Q: What is the target?

A: A YcgL domain-containing protein from Marinobacter guineae, possibly just one domain of it.

Q: The target sequence is: MTHHFAVCTNNEGFEASLEPRKLYQVVEDEAAASHGMMRIIDESGEDYLYPAQLFTRLELPETLEKQLSDVA

The starting binder, a nanobody numbered sequentially along its chain, is: QVQLQESGGGLVQAGGSLRLSCAASGTISGIDSMGWYRQAPGKEREFVAAIFRNGGTYYADSVKGRFTISRDNAKNTVYLQMNSLKPEDTAVYYCAVLVWDSSTSSYDDYWGQGTQVTVSS

This is the structural model for those sequences.
Amino acid sequence: MTHHFAVCTNNEGFEASLEPRKLYQVVEDEAAASHGMMRIIDESGEDYLYPAQLFTRLELPETLEKQLSDVA
Amino acid sequence: QVQLQESGGGLVQAGGSLRLSCAASGTISGIDSMGWYRQAPGKEREFVAAIFRNGGTYYADSVKGRFTISRDNAKNTVYLQMNSLKPEDTAVYYCAVLVWDSSTSSYDDYWGQGTQVTVSS
Repeated sequence: MTHHFAVCTNNEGFEASLEPRKLYQVVEDEAAASHGMMRIIDESGEDYLYPAQLFTRLELPETLEKQLSDVA
Repeated sequence: QVQLQESGGGLVQAGGSLRLSCAASGTISGIDSMGWYRQAPGKEREFVAAIFRNGGTYYADSVKGRFTISRDNAKNTVYLQMNSLKPEDTAVYYCAVLVWDSSTSSYDDYWGQGTQVTVSS
């Protein structure tokens, strides 16, 4: 399973579950992507659908991505 | 499988209103998000509005304040109320849903056939 990260740049309308400028783990989902959405592990610790426009995907160094994916 | 039936399209003068409906049927227990997309001739399909399982809504900037998405969960129907219509809103409008598939732990997507909206000046 490939894990990616994105930063929340806008939490308008989703303030209970997202914080701006915070990193979130992305779960890849082709159907969600085709609808302009992302599966995000939000503040609850579970993944939900969000408009992709709320985030900017990050290209992180491989070691940093692994460190962030391993944090419990 | 999910079937989507769109209705409510048509011809309207600028400044007018239309209400689109999209009824979902079939295996509907896993429907999460429902949304509207549009495609004008010679352009790529673009996002218009979506409503999420938690009741949250999101709109494209071009329609914010003029369009309202809503959902009737009892009827598995999503609506798009389109007010203050402009010629730029002319397009085929598609209903689409994301349905959770527990066997793959991912979403399946379903699309309607589209309904034409034409806004004349």

Where does it sit?

A: On a target surface that combines strand residues Met37, Arg39 and Tyr48 to Pro51, helical Ala31, Ala32 and His35, and loop residues Phe14 and Asp29. All structures and binding effects here are computed, not measured in a laboratory.

Q: In the binder, do glutamine in place of Arg53 and phenylalanine in place of Ala96 tend to improve or spoil binding?

A: They improve it, by prediction, and this becomes the working design. In CDR2, Gln53 meets the target's Tyr48, where arginine had no steady partner. In CDR3, Ala96 only grazed the target's His35, while phenylalanine lies against His35 and Met37. Either added contact could be responsible.

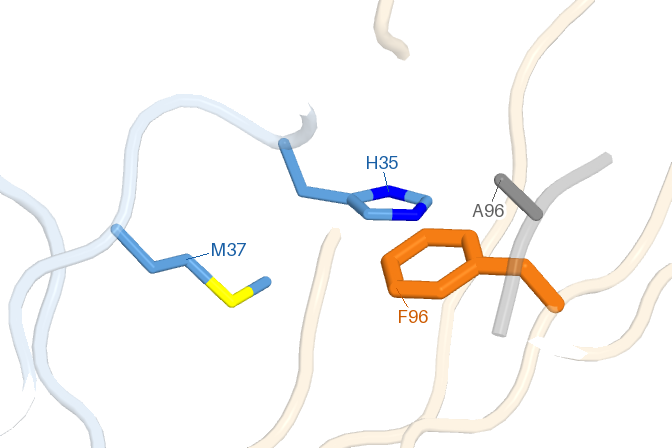
Phenylalanine in place of Ala96, with the old side chain gray, the new one orange and the target's His35 and Met37 blue. Dashes in these pictures mark polar contacts in a single prediction; only those that persist from model to model count as bonds in the text.

Q: Assess whether isoleucine in place of Ser33, with glutamate in place of Gly56, damages binding.

A: It does; predicted binding suffers badly, and no reliable pose emerges. Ser33 in CDR1 touched the target's Met37, and Gly56 skimmed its Gly13 and Phe14. Either spot may lack room for a larger residue.

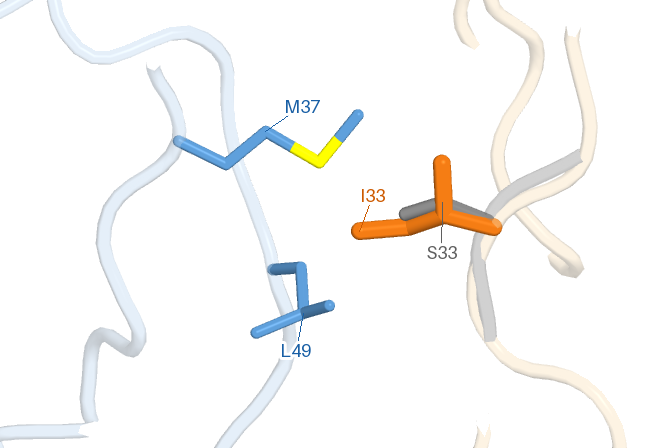
Isoleucine in place of Ser33, laid onto the working design's pose, near the target's Met37 and Leu49.

Q: Weaker or stronger: the binder with glutamate in place of Asp32 and phenylalanine in place of Leu98?

A: Much weaker, as modelled. Glu32 trades a hydrogen bond to the target's Leu49 backbone for a salt bridge with its Arg39. Phe98 keeps the target's His35 and Leu49 but loses Ala31 and Met37, suggesting that a flat ring fits this hydrophobic patch less well than leucine.

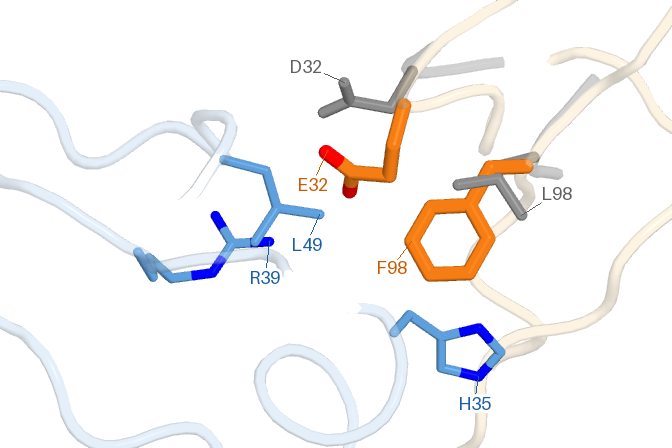
Phenylalanine in place of Leu98 and glutamate in place of Asp32, with the old binder laid onto the new pose, by the target's His35, Arg39 and Leu49.

Q: Is binding lost with tyrosine in place of both Phe52 and Asp108?

A: Yes, predicted binding declines sharply. Tyr52 keeps phenylalanine's partners on the target: Phe14, Met37, Leu49, Tyr50 and Pro51. Asp108 brushed the target's Ala31, whereas Tyr108 finds no steady contact. CDR3 also loses backbone hydrogen bonds to the target's Asp29 and Arg39, so that loop may be disturbed.

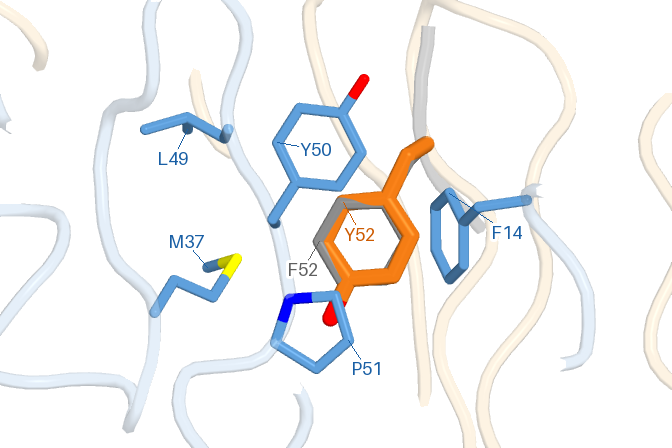
Tyrosine in place of Phe52, among the target's Phe14, Met37, Leu49, Tyr50 and Pro51.

Q: Does tyrosine in place of Phe52, with valine in place of Tyr107, improve or spoil binding?

A: It is predicted to improve it, and both mutations enter the working design. Tyr52 again keeps its partners, which casts suspicion on Tyr108 in the previous mutant. Val107 retains the backbone hydrogen bond to the target's Asp29 and the contact with Leu49, but nestles against Ala31 and Ala32 rather than Asp29 and Arg39. The binder's Asp32 now forms a salt bridge with that arginine, perhaps because the bulky ring is gone.

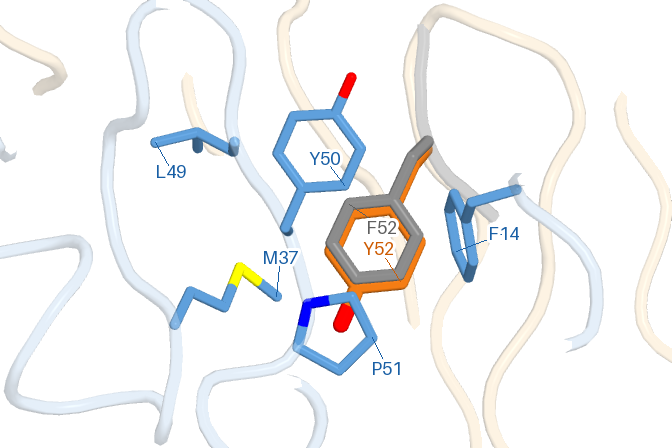
Tyrosine in place of Phe52, beside the target's Phe14, Met37, Leu49, Tyr50 and Pro51.

Q: Assess whether aspartate in place of Ser103, with tryptophan in place of Val107, damages binding.

A: It does, severely, in a prediction that settles on no pose. Ser103 had no steady contact to lose, so the likelier cause is tryptophan crowding valine's space beside the target's Ala31, Ala32 and Leu49.

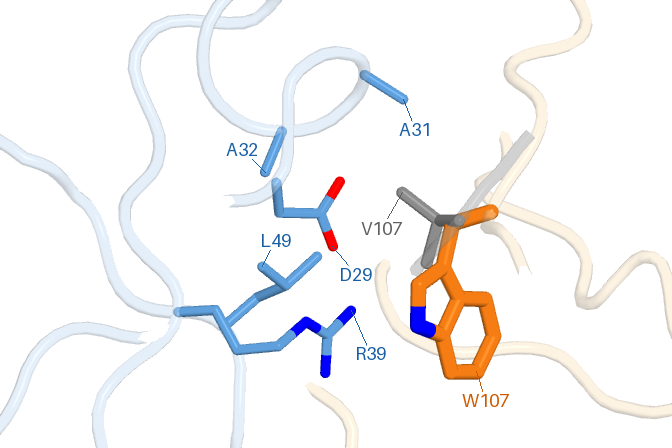
Tryptophan in place of Val107, near the target's Asp29, Ala31, Ala32, Arg39 and Leu49.

Q: Weaker or stronger: aspartate in place of Tyr52 and asparagine in place of Tyr58?

A: Far weaker, by prediction, with no dependable pose. Tyr52 sat in the target's hydrophobic patch, and Tyr58 lay against the target's Pro51 and Gln53. Short polar side chains probably cannot cover those surfaces.

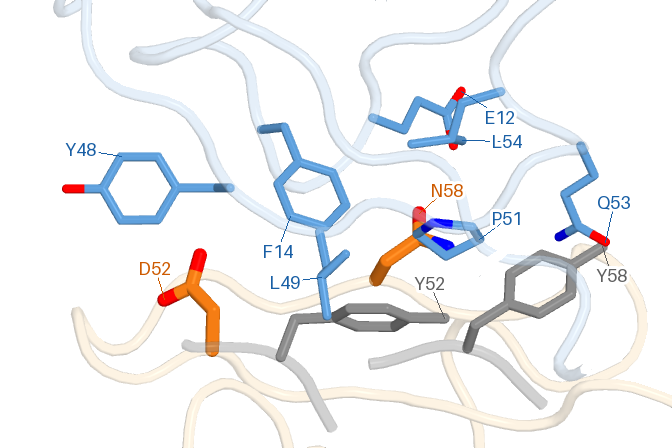
Aspartate in place of Tyr52 and asparagine in place of Tyr58, near the target's Phe14, Leu49, Pro51 and Gln53.

Q: Is binding lost with glutamine in place of Tyr58 and isoleucine in place of Leu98?

A: Yes, computed binding falls steeply, and the pose is uncertain. Glutamine removes the ring from the target's Pro51, while isoleucine branches closer to the backbone and may fit poorly where leucine met the target's His35 and Met37.

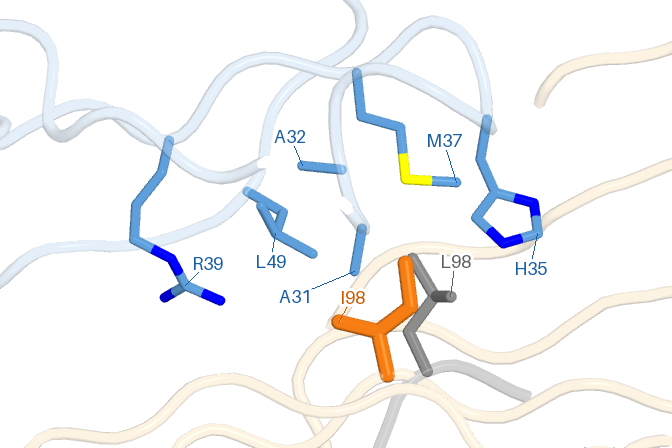
Isoleucine in place of Leu98, near the target's His35, Met37 and Leu49.

Q: Do tryptophan in place of Asn54 and arginine in place of Ser106 improve or spoil binding?

A: They spoil it, as modelled. Position 54 exchanges the target's Phe14 for Tyr48. Arg106 keeps serine's contact with the target's Asp29 and adds a hydrogen bond to its Glu28 backbone, though no salt bridge. These contacts don't readily explain the decline.

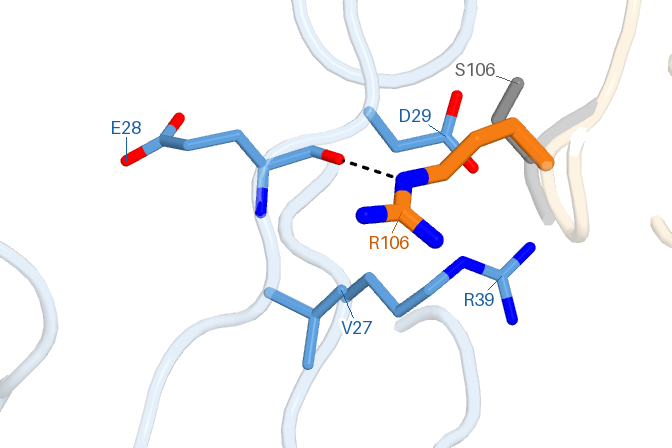
Arginine in place of Ser106, near the target's Glu28 and Asp29.

Q: Assess whether tryptophan in place of Tyr52, with glycine in place of Ser106, damages binding.

A: It does; expected binding drops greatly, leaving no trustworthy pose. Tryptophan may be too large for tyrosine's place among the target's Phe14, Met37 and Pro51. Glycine removes the side chain beside the target's Asp29 and could loosen CDR3.

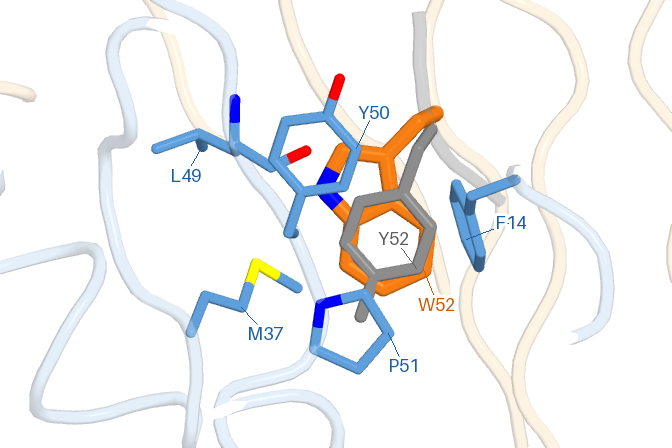
Tryptophan in place of Tyr52, laid onto the working design's pose, among the target's Phe14, Met37, Leu49, Tyr50 and Pro51.

Q: Weaker or stronger: valine in place of Tyr52 and serine in place of Tyr58?

A: Much weaker in the prediction, which cannot place the binder reliably. Both rings flanking the target's Pro51 are gone. Valine is hydrophobic, but probably too short to reach all of Tyr52's partners.

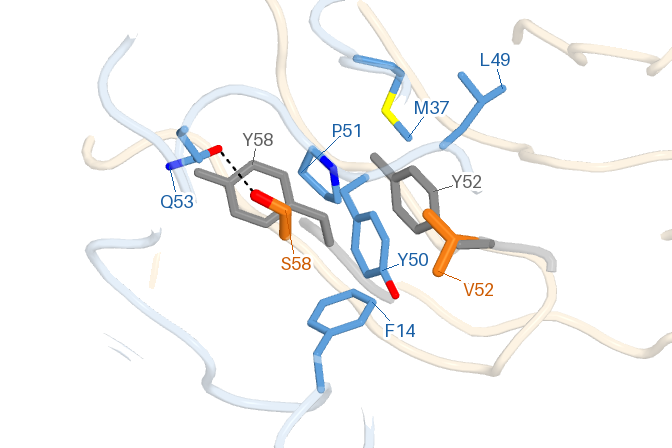
Valine in place of Tyr52 and serine in place of Tyr58, near the target's Phe14, Met37, Pro51 and Gln53.

Q: Is binding lost with serine in place of Gly56 and methionine in place of Val107?

A: Yes, predicted binding declines heavily, although Ser56 gains a hydrogen bond to the target's Gly13 backbone and rests against its Phe14. Met107 keeps the backbone bond to the target's Asp29 but leaves Ala31 and Ala32, and the binder's Asp32 loses its salt bridge. Compact valine seems to suit this corner better.

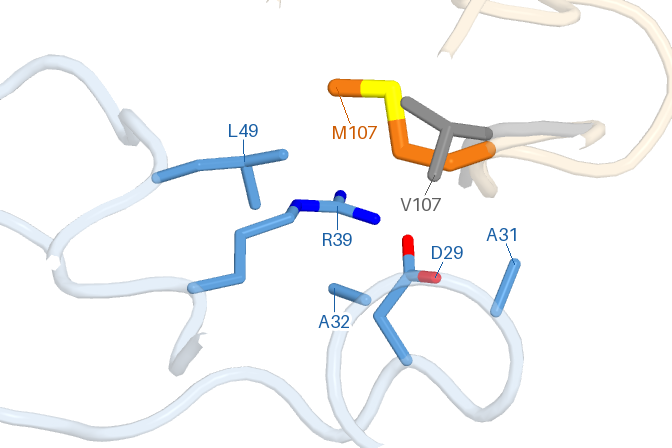
Methionine in place of Val107, near the target's Asp29, Ala31, Ala32, Arg39 and Leu49.

Q: Do valine in place of Asn54 and alanine in place of Phe96 improve or spoil binding?

A: They improve it, by prediction, giving a new working design. Asparagine touched only the target's Phe14; valine reaches Phe14, Tyr48 and Tyr50, a plausible nonpolar match for that aromatic cluster. Ala96 gives up most of phenylalanine's contact, but the binder's Tyr37 regains a hydrogen bond to the target's His35 backbone, and its Leu98 again meets the target's Leu49. The ring at 96 appears dispensable here.

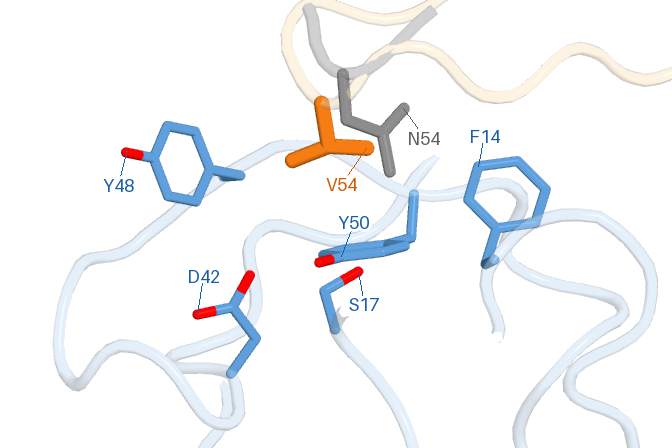
Valine in place of Asn54, beside the target's Phe14, Tyr48 and Tyr50.

Q: Assess whether glutamate in place of Tyr52, with leucine in place of Gly56, damages binding.

A: It does; modelled binding suffers greatly, without a credible pose. Glutamate would bring a charge into the target's hydrophobic patch, and leucine adds bulk where glycine just cleared the target's Gly13 and Phe14.

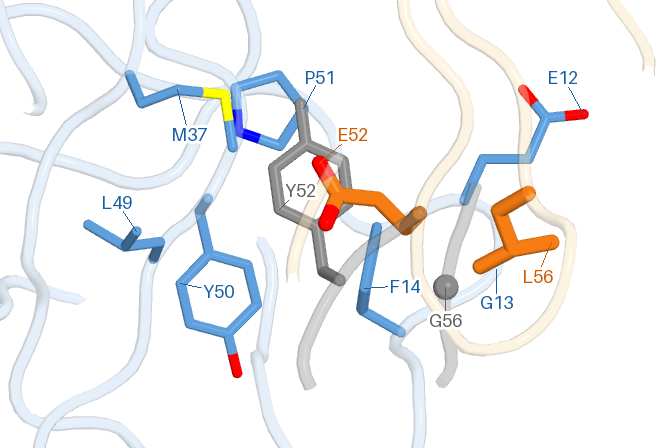
Glutamate in place of Tyr52 and leucine in place of Gly56, near the target's Gly13, Phe14, Met37 and Leu49.

Q: Weaker or stronger: isoleucine in place of Ser33 and serine in place of Tyr58?

A: Far weaker, as computed. Ile33 adds the target's Leu49 to its Met37 contact, but Ser58 keeps only the target's Pro51, losing Gln53. The binder's Tyr37 also loses its packing and backbone bond with the target's His35, hinting at a shifted fit.

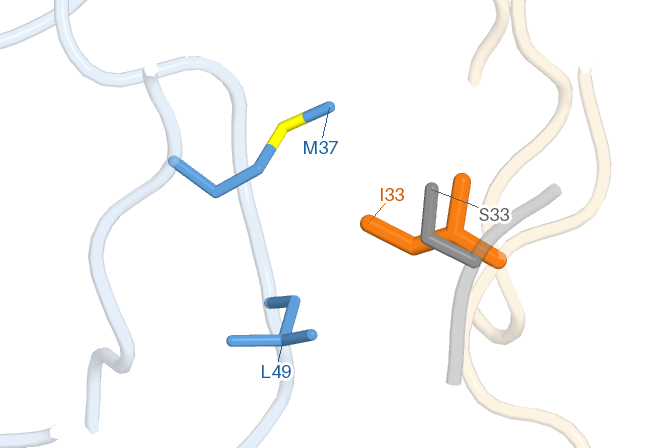
Isoleucine in place of Ser33, against the target's Met37 and Leu49.

Q: Is binding lost with glutamate in place of Tyr52 and arginine in place of Tyr58?

A: Yes, predicted binding drops a long way. On the target, Glu52 keeps Phe14 and Met37 but loses Leu49, Tyr50 and Pro51, while Arg58 loses Gln53. The binder's Tyr37 no longer hydrogen-bonds to the target's His35. Flexible, charged chains seem poor substitutes for these rings.

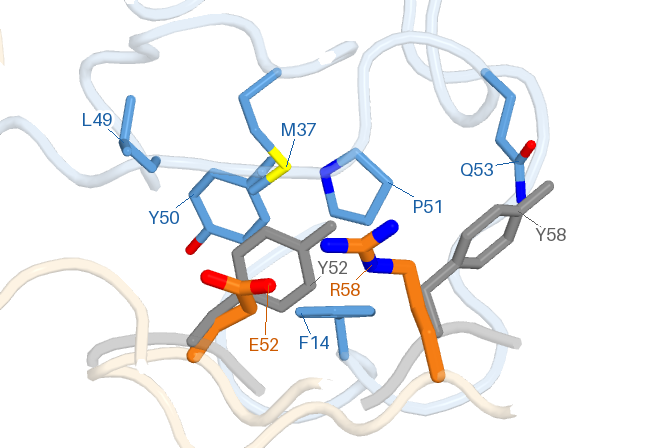
Glutamate in place of Tyr52 and arginine in place of Tyr58, near the target's Phe14, Met37, Pro51 and Gln53.

Q: Do lysine in place of Thr57 and phenylalanine in place of Tyr58 improve or spoil binding?

A: Seemingly neither, by prediction, so the working design stands. Lysine, like threonine, only grazes the target's Phe14. Phe58 keeps the target's Pro51 and Gln53, suggesting that the ring matters more than its hydroxyl.

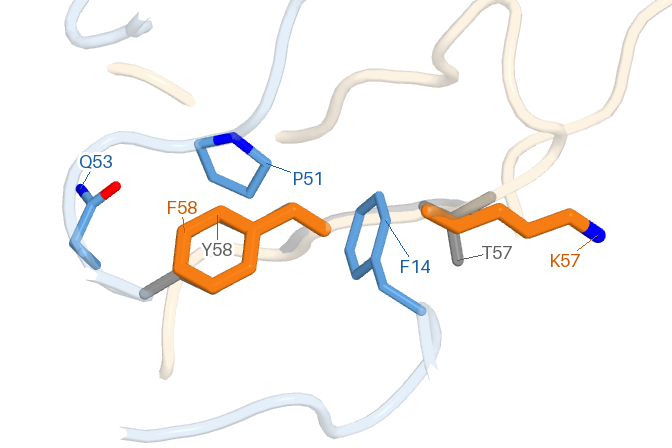
Phenylalanine in place of Tyr58 and lysine in place of Thr57, near the target's Phe14, Pro51 and Gln53.

Q: Assess whether histidine in place of Ser106, with tyrosine in place of Asp108, damages binding.

A: It does; predicted binding suffers. Serine touched the target's Asp29 and aspartate skimmed its Ala31, but neither replacement finds a steady partner. Between them, Val107 slips from the target's Ala32 toward Asp29, so the added bulk may displace the loop.

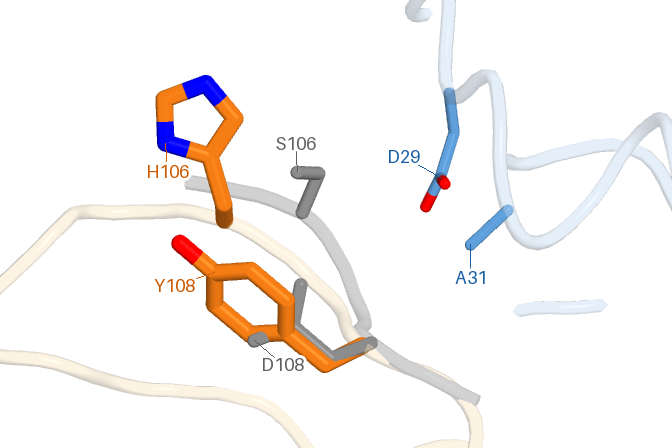
Histidine in place of Ser106 and tyrosine in place of Asp108, near the target's Asp29 and Ala31.

Q: Which design is best overall?

A: The one carrying Tyr52, Gln53, Val54 and Val107, with Ala96 restored. Its predicted binding is far better than the starting binder's, and its interface is confidently modelled.

Its sequence is: QVQLQESGGGLVQAGGSLRLSCAASGTISGIDSMGWYRQAPGKEREFVAAIYQVGGTYYADSVKGRFTISRDNAKNTVYLQMNSLKPEDTAVYYCAVLVWDSSTSSVDDYWGQGTQVTVSS

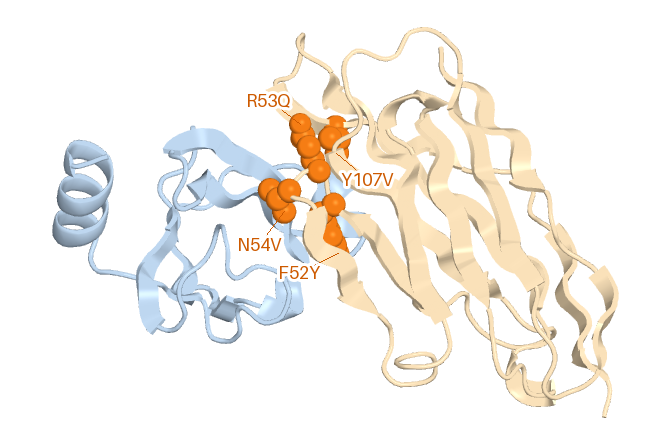
The final complex, with the target pale blue, the binder pale orange and side chains that differ from the start as orange spheres.

Q: What does this target want from a binder?

A: The predictions favor a tyrosine or phenylalanine at binder position 52, in the patch around the target's Met37 and Leu49, and another at 58, against its Pro51. They favor valine at 54 among the target's aromatic rings, glutamine at 53 beside its Tyr48, leucine at 98, and valine at 107 against its Ala31 and Ala32. Polar anchors complete the interface: the binder's Asp32 pairs with the target's Arg39, its Tyr37 and Asp109 hydrogen-bond to the target's His35, and its backbone at 107 bonds to the target's Asp29.

They disfavor small, charged or oversized residues at 52, loss of the ring at 58, replacing Leu98 or Ser106, and added bulk at 33, 56, 107 or 108. Because every mutation came with a partner, these preferences are inferred from pairs.